A tryptophan on one of the target's helices lay at the centre of the site, surrounded by side chains from all three binding loops of a nanobody. The target was a deazaflavin-dependent oxidoreductase of the nitroreductase family, from Actinomycetes. All structures and outcomes here were computed from a structural model, so they are plausible but untested.

Target sequence: MAIAEDLDRATDSQWDWVAEHTRTYLGSGGTEGHENNGVRTLVLATTGRRTGTPRRTCLIYGTSGDEYVVVASKGGSEQDPAWFMNLEADPGVGVQVGTRRFTARARVASSAERPALWAQMVDIFPLYDDYAQKTDREIPIVLLTPLGGPR

Starting nanobody sequence: DVQLVESGGGLVQPGGSLRLSCAASGRNVSLLIMGWFRQAPGKEREFIGAIESITMKAYYAVSEKGRFTISRDNSKNTLYLQMNSLRPEDTAVYYCAATRFYGSPSDPGSYDYWGQGTLVTVSS

Structure prediction before any mutation:
């Protein structure tokens, strides 16, 4: 079955506010949680790389053409977030944007496209620059390409 | 670059109420995680609750649930603490705290910016 069908049963983030936001988002069918304080978020489900079970989180997103753009910042941590490592192992992901739910394929932004995408994401959420200053790792940008053509 | 200024403290009788305010100023303060702590004399700093700016949802210490309400007005960059049914044990200096980074909301070490505090005294 598609990973998107597992969104409601996936394991929540260990971060309490992310877990609560995700539950509000999914519990309302996406009519709440999508946009708060001028910032838009999506729910992402990945397959746990060690457990094989679905995991979910909620992320700020931007858009690039038909793709969704997310940032693996983990609030400026020196380590990549679990969802990023999961999608590197299995790039088939579930996504909910507002009321729309679909399966997507994840990819890491290339070196050529990253600068423009980073600038776009900082324009959306300026604290990404603060997060980048806190860590030595280059924070990955991930593009999510909807499968089957949802709009 | 971030400044936090608490106000609203004072002397109140047991059973009374107070509303504390914390005005934030500085770069991108509308995006901060903000919270309330308190410290009674001789005690460690105690978490009351926090609000994350994106969700606008409050997360409370279990011990304070039901008497204290945290709210936030982003148009004024102000965090509020409504305290009801006050007891002498609530006597403390109340601190506003903020951070740009995620961490444990209950850990004072997660917060980079602190106000000077406002004293609340609950006494008959």
């Amino acid at each position: 079955m598609a990973i998107a069908e597992d969104l409601d049963r996936a394991t929540d983030s260990q971060w309490d506010w992310v877990a609560e936001h995700t539950r509000t988002y999914l519990g309302s069918g996406g009519t709440e949680g999508h946009e708060n304080n001028g910032v838009r978020t999506l729910v992402l489900a990945t397959t746990g790389r060690r457990t094989g079970t679905p995991r979910r989180t909620c992320l700020i997103y931007g858009t690039s053409g038909d793709e969704y753009v997310v940032v693996a910042s983990k609030g400026g941590s020196e380590q990549d977030p679990a969802w990023f490592m999961n999608l590197e192992a299995d790039p088939g992901v579930g996504v909910q944007v507002g009321t729309r739910r679909f399966t997507a394929r994840a990819r890491v932004a290339s070196s050529a496209e990253r600068p423009a995408l980073w600038a776009q994401m900082v324009d959306i959420f300026p604290l990404y620059d603060d997060y980048a200053q806190k860590t030595d790792r280059e924070i990955p940008i991930v593009l999510l390409t909807p499968l089957g053509g949802p709009r | 670059d971030v400044q936090l200024v608490e106000s609203g403290g004072g002397l109140v009788q047991p059973g009374g109420s107070l509303r504390l305010s914390c005005a934030a100023s500085g770069r991108n303060v509308s995006l901060l995680i903000m919270g309330w702590f308190r410290q009674a004399p001789g005690k460690e700093r105690e978490f009351i609750g926090a609000i994350e700016s994106i969700t606008m949802k409050a997360y409370y210490a279990v011990s304070e649930k039901g008497r204290f309400t945290i709210s936030r007005d982003n148009s004024k960059n102000t965090l509020y603490l409504q305290m009801n049914s006050l007891r002498p044990e609530d006597t403390a200096v109340y601190y506003c705290a903020a951070t740009r980074f995620y961490g444990s909301p209950s850990d004072p070490g997660s917060y980079d910016y602190w106000g000077q505090g406002t004293l609340v005294t609950v006494s008959s």

In sequential numbering along each chain, that tryptophan was target Trp17, and binder Ile33, Ala50, Glu52, Tyr102 and Pro105 packed against it. The nanobody also reached target Asn37 and the stretch from Phe125 to Lys134. Each new design was built on the best so far, called the working design, and compared with it.

## Design 1: two arginines

With p.Arg27Tyr + p.Arg100His, predicted binding was greatly reduced. Binder Arg27 in CDR1 and Arg100 in CDR3 had each formed a salt bridge with target Asp130. Tyrosine is neutral and histidine mostly so, which may have left that carboxylate without a partner. The variant could not be placed reliably, so its contacts were unknown.

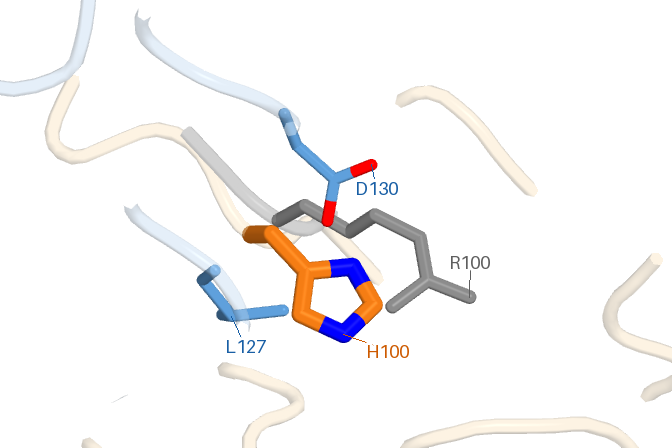
The p.Arg100His swap laid onto the earlier pose beside target Leu127 and Asp130, with the old side chain gray, the new one orange and target residues blue. Here and below, any dashes link polar atoms that lie close in one sampled model; the text follows the consensus of the predictions, so the two can differ.

## Design 2: swaps in every loop

The combination p.Ser30Tyr + p.Glu52Ala + p.Thr55Gly + p.Phe101Tyr ranked far lower. Binder Ser30 had made a backbone hydrogen bond with target Asn37, while Glu52 rested on target Trp17, Thr55 on His21, and Phe101 on Asp130, Tyr131 and Lys134. Two side chains grew and two shrank, and no dependable pose emerged to show which mattered.

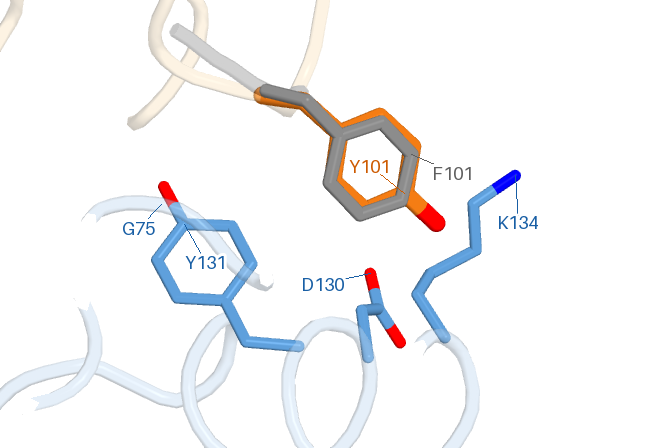
The p.Phe101Tyr swap near target Gly75, Asp130, Tyr131 and Lys134.

## Design 3: a charge reversal and three neutral swaps

The set p.Arg27Glu + p.Ser30Thr + p.Ala50Val + p.Phe101Leu was computed to be strongly unfavorable. It put an acid where the binder had paired with target Asp130, enlarged the CDR2 alanine against target Trp17, and altered the partners of target Asn37 and Tyr131. Repulsion and crowding were both plausible, but the pose was too uncertain to confirm either.

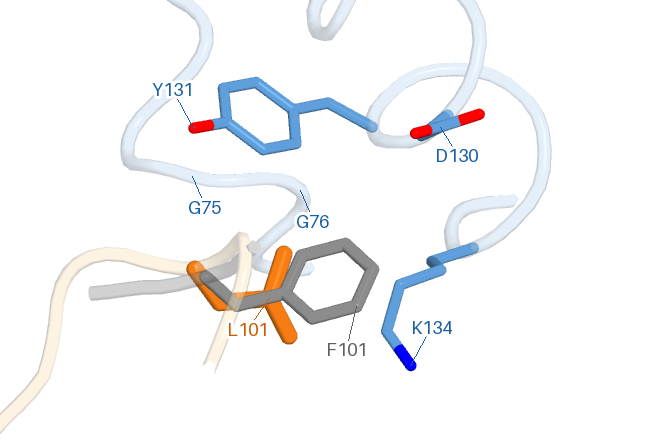
The p.Phe101Leu swap with target Gly75, Asp130, Tyr131 and Lys134.

## Design 4: moving bulk along CDR3

Predicted binding was reduced by p.Phe101Ala + p.Gly103Leu. Binder Ala101 only grazed target Tyr131 and Lys134, where the phenyl ring had packed. Leu103 reached target Trp15, whereas the glycine had merely brushed Trp17. The new contact may not have repaid the lost packing, or the loop may have missed glycine's flexibility.

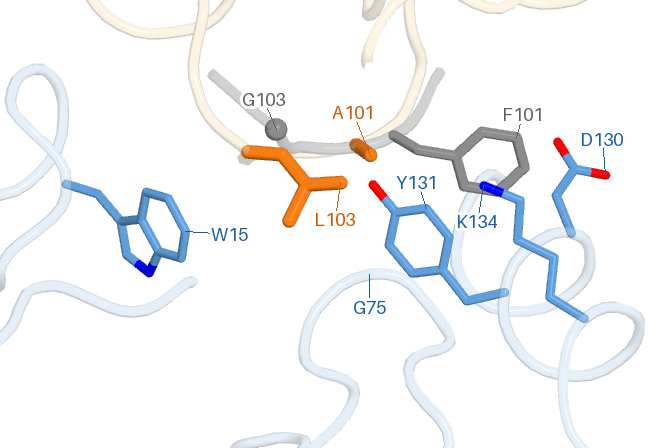
The swaps p.Phe101Ala + p.Gly103Leu among target Trp15, Asp130, Tyr131 and Lys134.

## Design 5: similar side chains

The pair p.Asn28Thr + p.Ile54Leu ranked much lower. Binder Asn28 in CDR1 had lain against target Pro126, and Ile54 in CDR2 against target Ile60. Both swaps roughly preserved polarity while changing branching, so shape may have mattered, although the model offered no trustworthy complex to inspect.

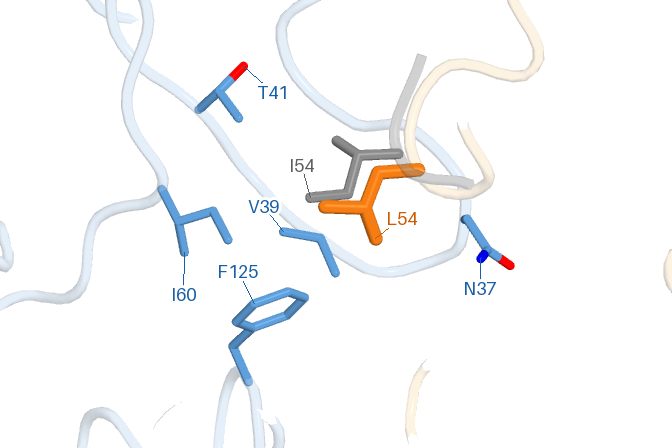
The p.Ile54Leu swap laid onto the earlier pose near target Val39, Ile60 and Phe125.

## Design 6: two hydrophobic positions

With p.Ile54Thr + p.Phe101Leu, predicted binding was sharply reduced. Threonine offered less hydrocarbon to target Ile60, and leucine lacked the flat ring that had met target Tyr131. The binder's placement was unresolved, so neither explanation could be checked. The starting sequence remained the working design.

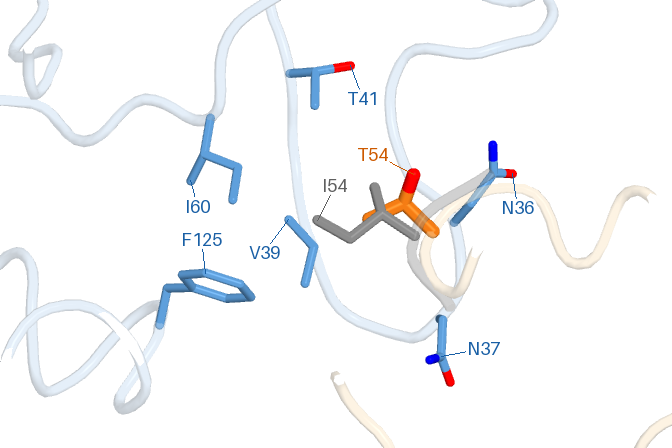
The p.Ile54Thr swap beside target Asn37, Val39, Thr41, Ile60 and Phe125.

## Design 7: lysine and threonine in CDR3

The swaps p.Arg100Lys + p.Tyr102Thr ranked higher and entered the working design. Binder Lys100 kept arginine's roles: packing on target Leu127 and Asp130, a salt bridge to Asp130 and a backbone hydrogen bond with Tyr131. Thr102 gave up tyrosine's packing on target Trp15 and Trp17, while binder Phe101 shifted from target Lys134 to Lys74. Retaining the positive charge probably made lysine acceptable, but the contacts did not explain the gain.

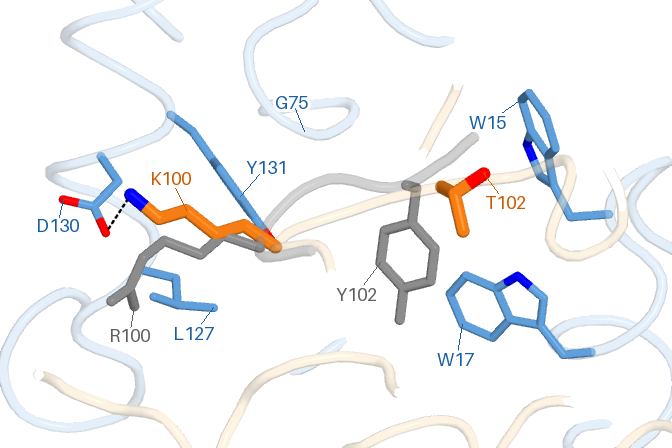
The swaps p.Arg100Lys + p.Tyr102Thr with target Trp15, Trp17, Leu127, Asp130 and Tyr131.

## Design 8: an acid and a base

Adding p.Ser30Glu + p.Pro105Arg was computed to be highly unfavorable. Binder Ser30 had hydrogen-bonded with target Asn37 through the backbone, and Pro105 in CDR3 had sat against target Trp17. Two compact residues became long, charged ones, but without a credible pose the cause stayed open.

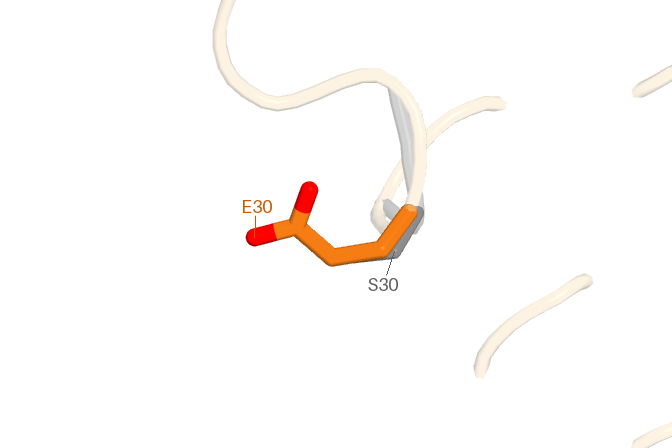
The p.Ser30Glu swap laid onto the earlier pose, with no target residue near enough to draw.

## Design 9: charged residues in CDR2

The design with p.Glu52Ala + p.Lys57Arg ranked far lower. Previously, binder Glu52 had packed on target Trp17 and Lys57 had hydrogen-bonded to target Thr24. Now the nanobody sat differently, with Ala52 against target Asp130 and Arg57 against target Pro126. These contacts described a relocated binder and said little about either swap's fit in the original pose.

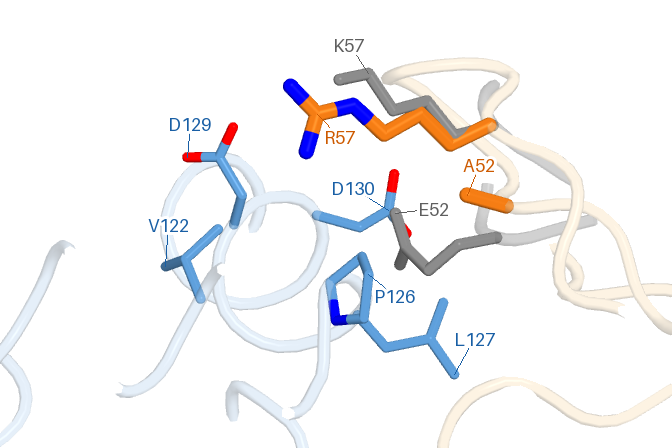
The swaps p.Glu52Ala + p.Lys57Arg near target Pro126, Leu127 and Asp130, with the old binder laid onto the new pose.

## Design 10: a CDR1 leucine and three CDR3 positions

Predicted binding was heavily reduced by p.Leu31Gln + p.Phe101Leu + p.Thr102Ala + p.Ser104Thr. Binder Leu31 had covered target Phe125, Pro126 and Leu127, and Phe101 had met target Lys74, Gly75 and Tyr131. The other two positions had made little or no contact. A polar amide may have suited leucine's hydrophobic patch poorly, though that swap was not isolated and the pose was uncertain.

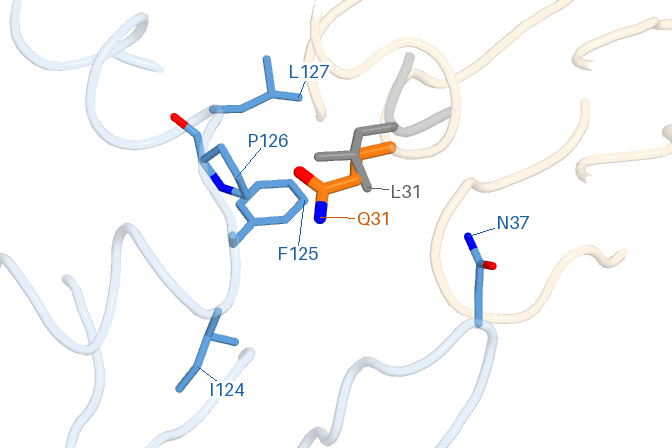
The p.Leu31Gln swap by target Asn37, Phe125, Pro126 and Leu127.

## Design 11: two neighbours of the tryptophan

The pair p.Glu52Ala + p.Thr102Tyr was computed to be unfavorable. Binder Ala52 still packed on target Trp17, but Tyr102 only skimmed Trp17 and Tyr131, adding little over threonine. Binder Ile33 gained packing on target Trp17, Ile54 lost target Val39, and Phe101 moved from target Lys74 back to Lys134. Both designs containing Ala52 ranked lower, hinting that glutamate was preferable, though it was never swapped alone.

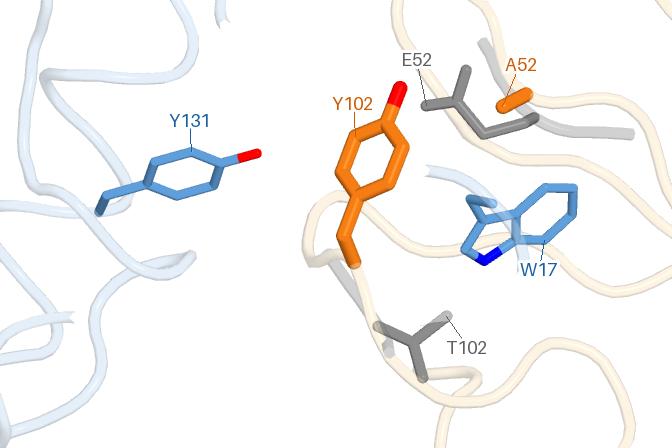
The swaps p.Glu52Ala + p.Thr102Tyr with target Trp17 and Tyr131.

## Design 12: redistributing bulk

The set p.Ser53Phe + p.Ile54Ala + p.Tyr59Val + p.Ser104Leu ranked lower. Binder Phe53 packed on target Val39, Ile60 and Phe125, largely taking over from Ile54, while Ala54 made a backbone hydrogen bond with target Asn36. However, the hydrogen bonds from binder Ser53 to target Asn37 and from Tyr59 to target Asp16 disappeared. Val59 met target Trp17 instead, Leu104 scarcely reached target Trp15, and binder Phe101 left target Lys74 and Gly75. The new packing may not have offset those losses.

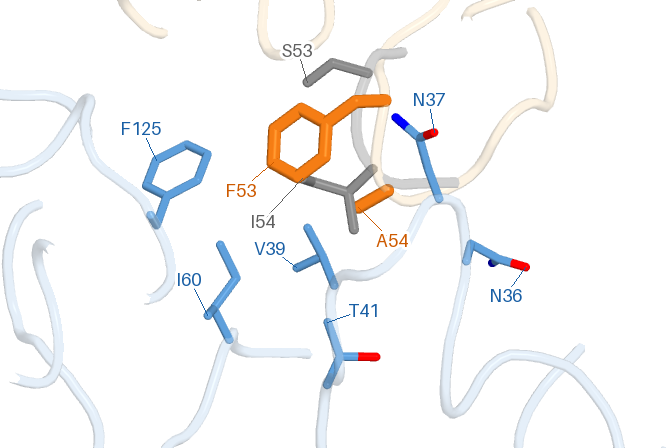
The swaps p.Ser53Phe + p.Ile54Ala among target Asn36, Asn37, Val39, Ile60 and Phe125.

## Design 13: relocating a lysine

With p.Ile54Lys + p.Lys57Tyr, predicted binding was greatly reduced. Binder Ile54 had nestled against target Val39 and Phe125, and Lys57 had hydrogen-bonded to target Thr24. Burying a charge among nonpolar groups is costly, which was one possible cause, but no reliable structure showed where the new lysine went.

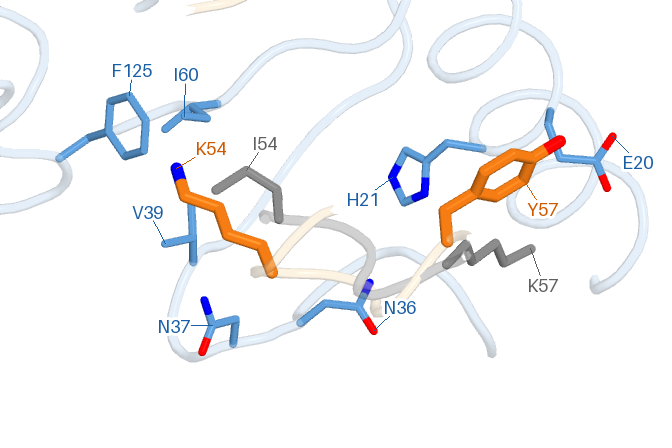
The swaps p.Ile54Lys + p.Lys57Tyr laid onto the earlier pose near target Glu20, His21, Val39 and Phe125.

## Design 14: CDR1 and CDR3 together

The combination p.Asn28Gly + p.Ser30Glu + p.Phe101Val + p.Pro105Arg was computed to be favorable, and all four swaps joined the working design. Binder Arg105 kept proline's packing on target Trp17 and added salt bridges to Asp16 and Glu20, plus hydrogen bonding to the Asp16 backbone. Val101 retained target Gly75 and Tyr131. In CDR1, Glu30 lost serine's bond with target Asn37 and took over the packing on Pro126 and Leu127 from binder positions 28 and 31.

Arginine plausibly suited the acidic helix, yet the same swaps at 30 and 105 had ranked far lower in design 8. Their effect evidently depended on Gly28, Val101 or both, perhaps because smaller residues let the loops resettle.

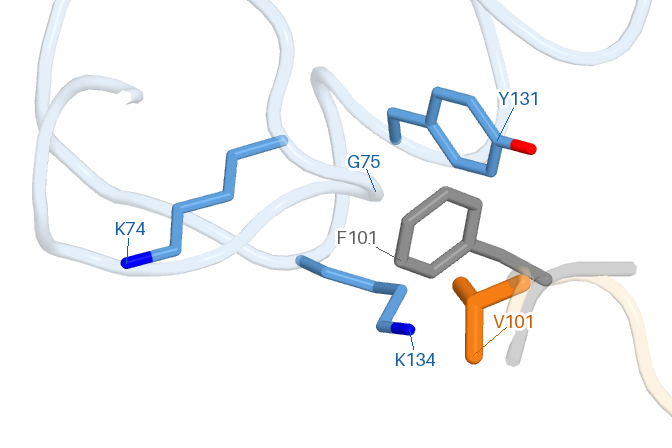
The p.Phe101Val swap beside target Lys74, Gly75, Tyr131 and Lys134.

## Design 15: four nonpolar residues

The design carrying p.Ile33Asp + p.Ile54Val + p.Met56Asn + p.Val101Ala ranked much lower. Binder Ile33 in CDR1 had packed on target Trp17, Ile54 on Ile60 and Phe125, and Val101 on Gly75 and Tyr131, while Met56 had only brushed target Asn37. Placing a carboxylate by the indole ring and trimming two other contacts could each have hurt, but the model settled on no clear arrangement.

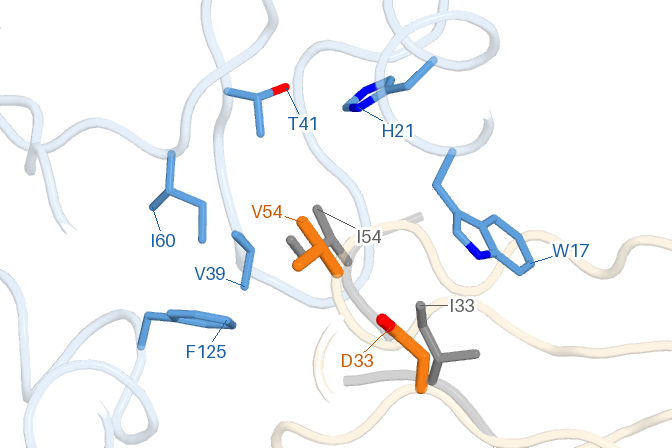
The swaps p.Ile33Asp + p.Ile54Val laid onto the earlier pose near target Trp17, His21, Ile60 and Phe125.

## Design 16: two aromatic side chains

Predicted binding was improved by p.Leu31Trp + p.Thr102Tyr, and both were carried forward. Binder Leu31 had been left just grazing target Leu127, whereas Trp31 spanned Asn37, Val39, Phe125, Pro126 and Leu127. Tyr102 extended threonine's contact with target Trp15 to Trp17 and Val18. Binder Arg27 regained its salt bridge with target Asp130, and binder Ser53 and Asn74 their hydrogen bonds with target Asn37, although Glu30 and Ile54 gave up some packing.

The broad rings probably filled space that smaller residues had left open. Tyr102 had made only slight contact in design 11, suggesting that its fit depended on its surroundings.

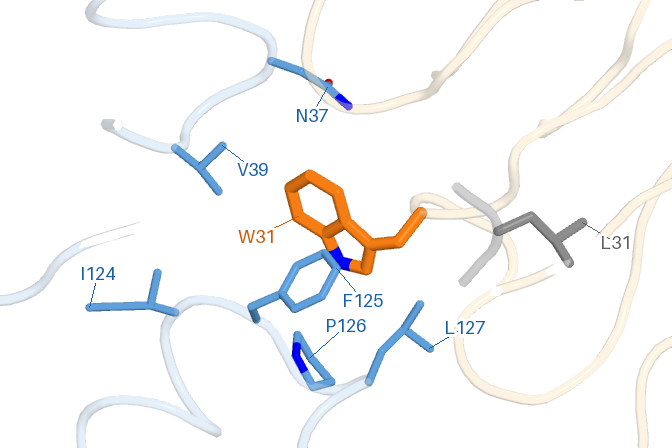
The p.Leu31Trp swap with target Asn37, Val39, Phe125, Pro126 and Leu127, the old binder laid onto the new pose.

## Design 17: a proline and a tyrosine

The pair p.Ile51Pro + p.Lys100Tyr was computed to be strongly unfavorable and was not kept. Binder Ile51 in CDR2 had hardly touched target Trp17, but proline could have distorted the backbone there. Tyr100 could not replace lysine's salt bridge with target Asp130. With no dependable pose, either swap might have been responsible.

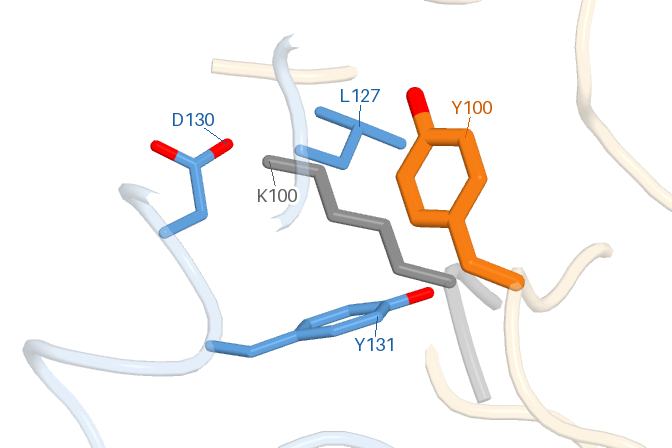
The p.Lys100Tyr swap near target Leu127, Asp130 and Tyr131.

## What the target wanted from a binder

Design 16 was the best overall, ranking far higher than the start with a confidently predicted interface. It carried p.Asn28Gly + p.Ser30Glu + p.Leu31Trp + p.Arg100Lys + p.Phe101Val + p.Pro105Arg, position 102 having returned to tyrosine.

Final nanobody sequence: DVQLVESGGGLVQPGGSLRLSCAASGRGVEWLIMGWFRQAPGKEREFIGAIESITMKAYYAVSEKGRFTISRDNSKNTLYLQMNSLRPEDTAVYYCAATKVYGSRSDPGSYDYWGQGTLVTVSS

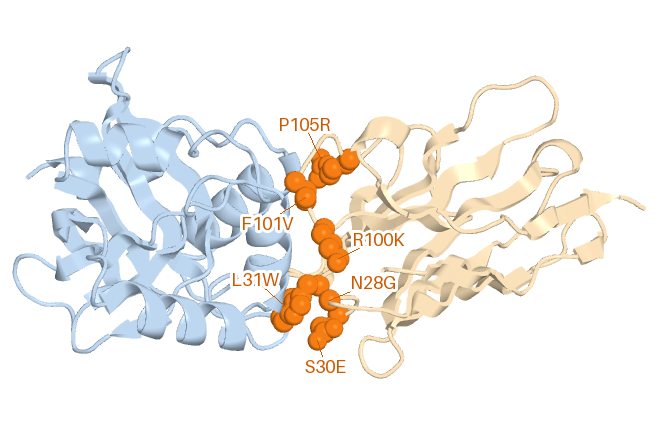
The whole final complex, with the target pale blue, the binder pale orange and side chains that differ from the start as orange spheres.

The predictions favored enclosing target Trp17 with binder Ile33, Ala50, Glu52, Tyr59, Tyr102 and Arg105. They also favored a broad aromatic at binder position 31 over target Phe125 to Leu127, and isoleucine at 54 against target Val39 and Ile60. At binder position 101, valine sufficed to cover target Gly75 and Tyr131. Positive side chains suited the acidic patches: binder Arg27 and Lys100 at target Asp130, and Arg105, when accompanied by the other swaps of design 14, at target Asp16 and Glu20. Binder Ser53 and framework Asn74 supplied hydrogen bonds to target Asn37.

The predictions disfavored designs that removed the positive partners of target Asp130, put polar or charged residues at binder positions 31, 33 or 54, or used alanine at 52 or leucine or alanine at 101. Because every design changed several residues, these preferences applied to combinations, and a swap that ranked lower in one setting could belong to a higher-ranking design in another.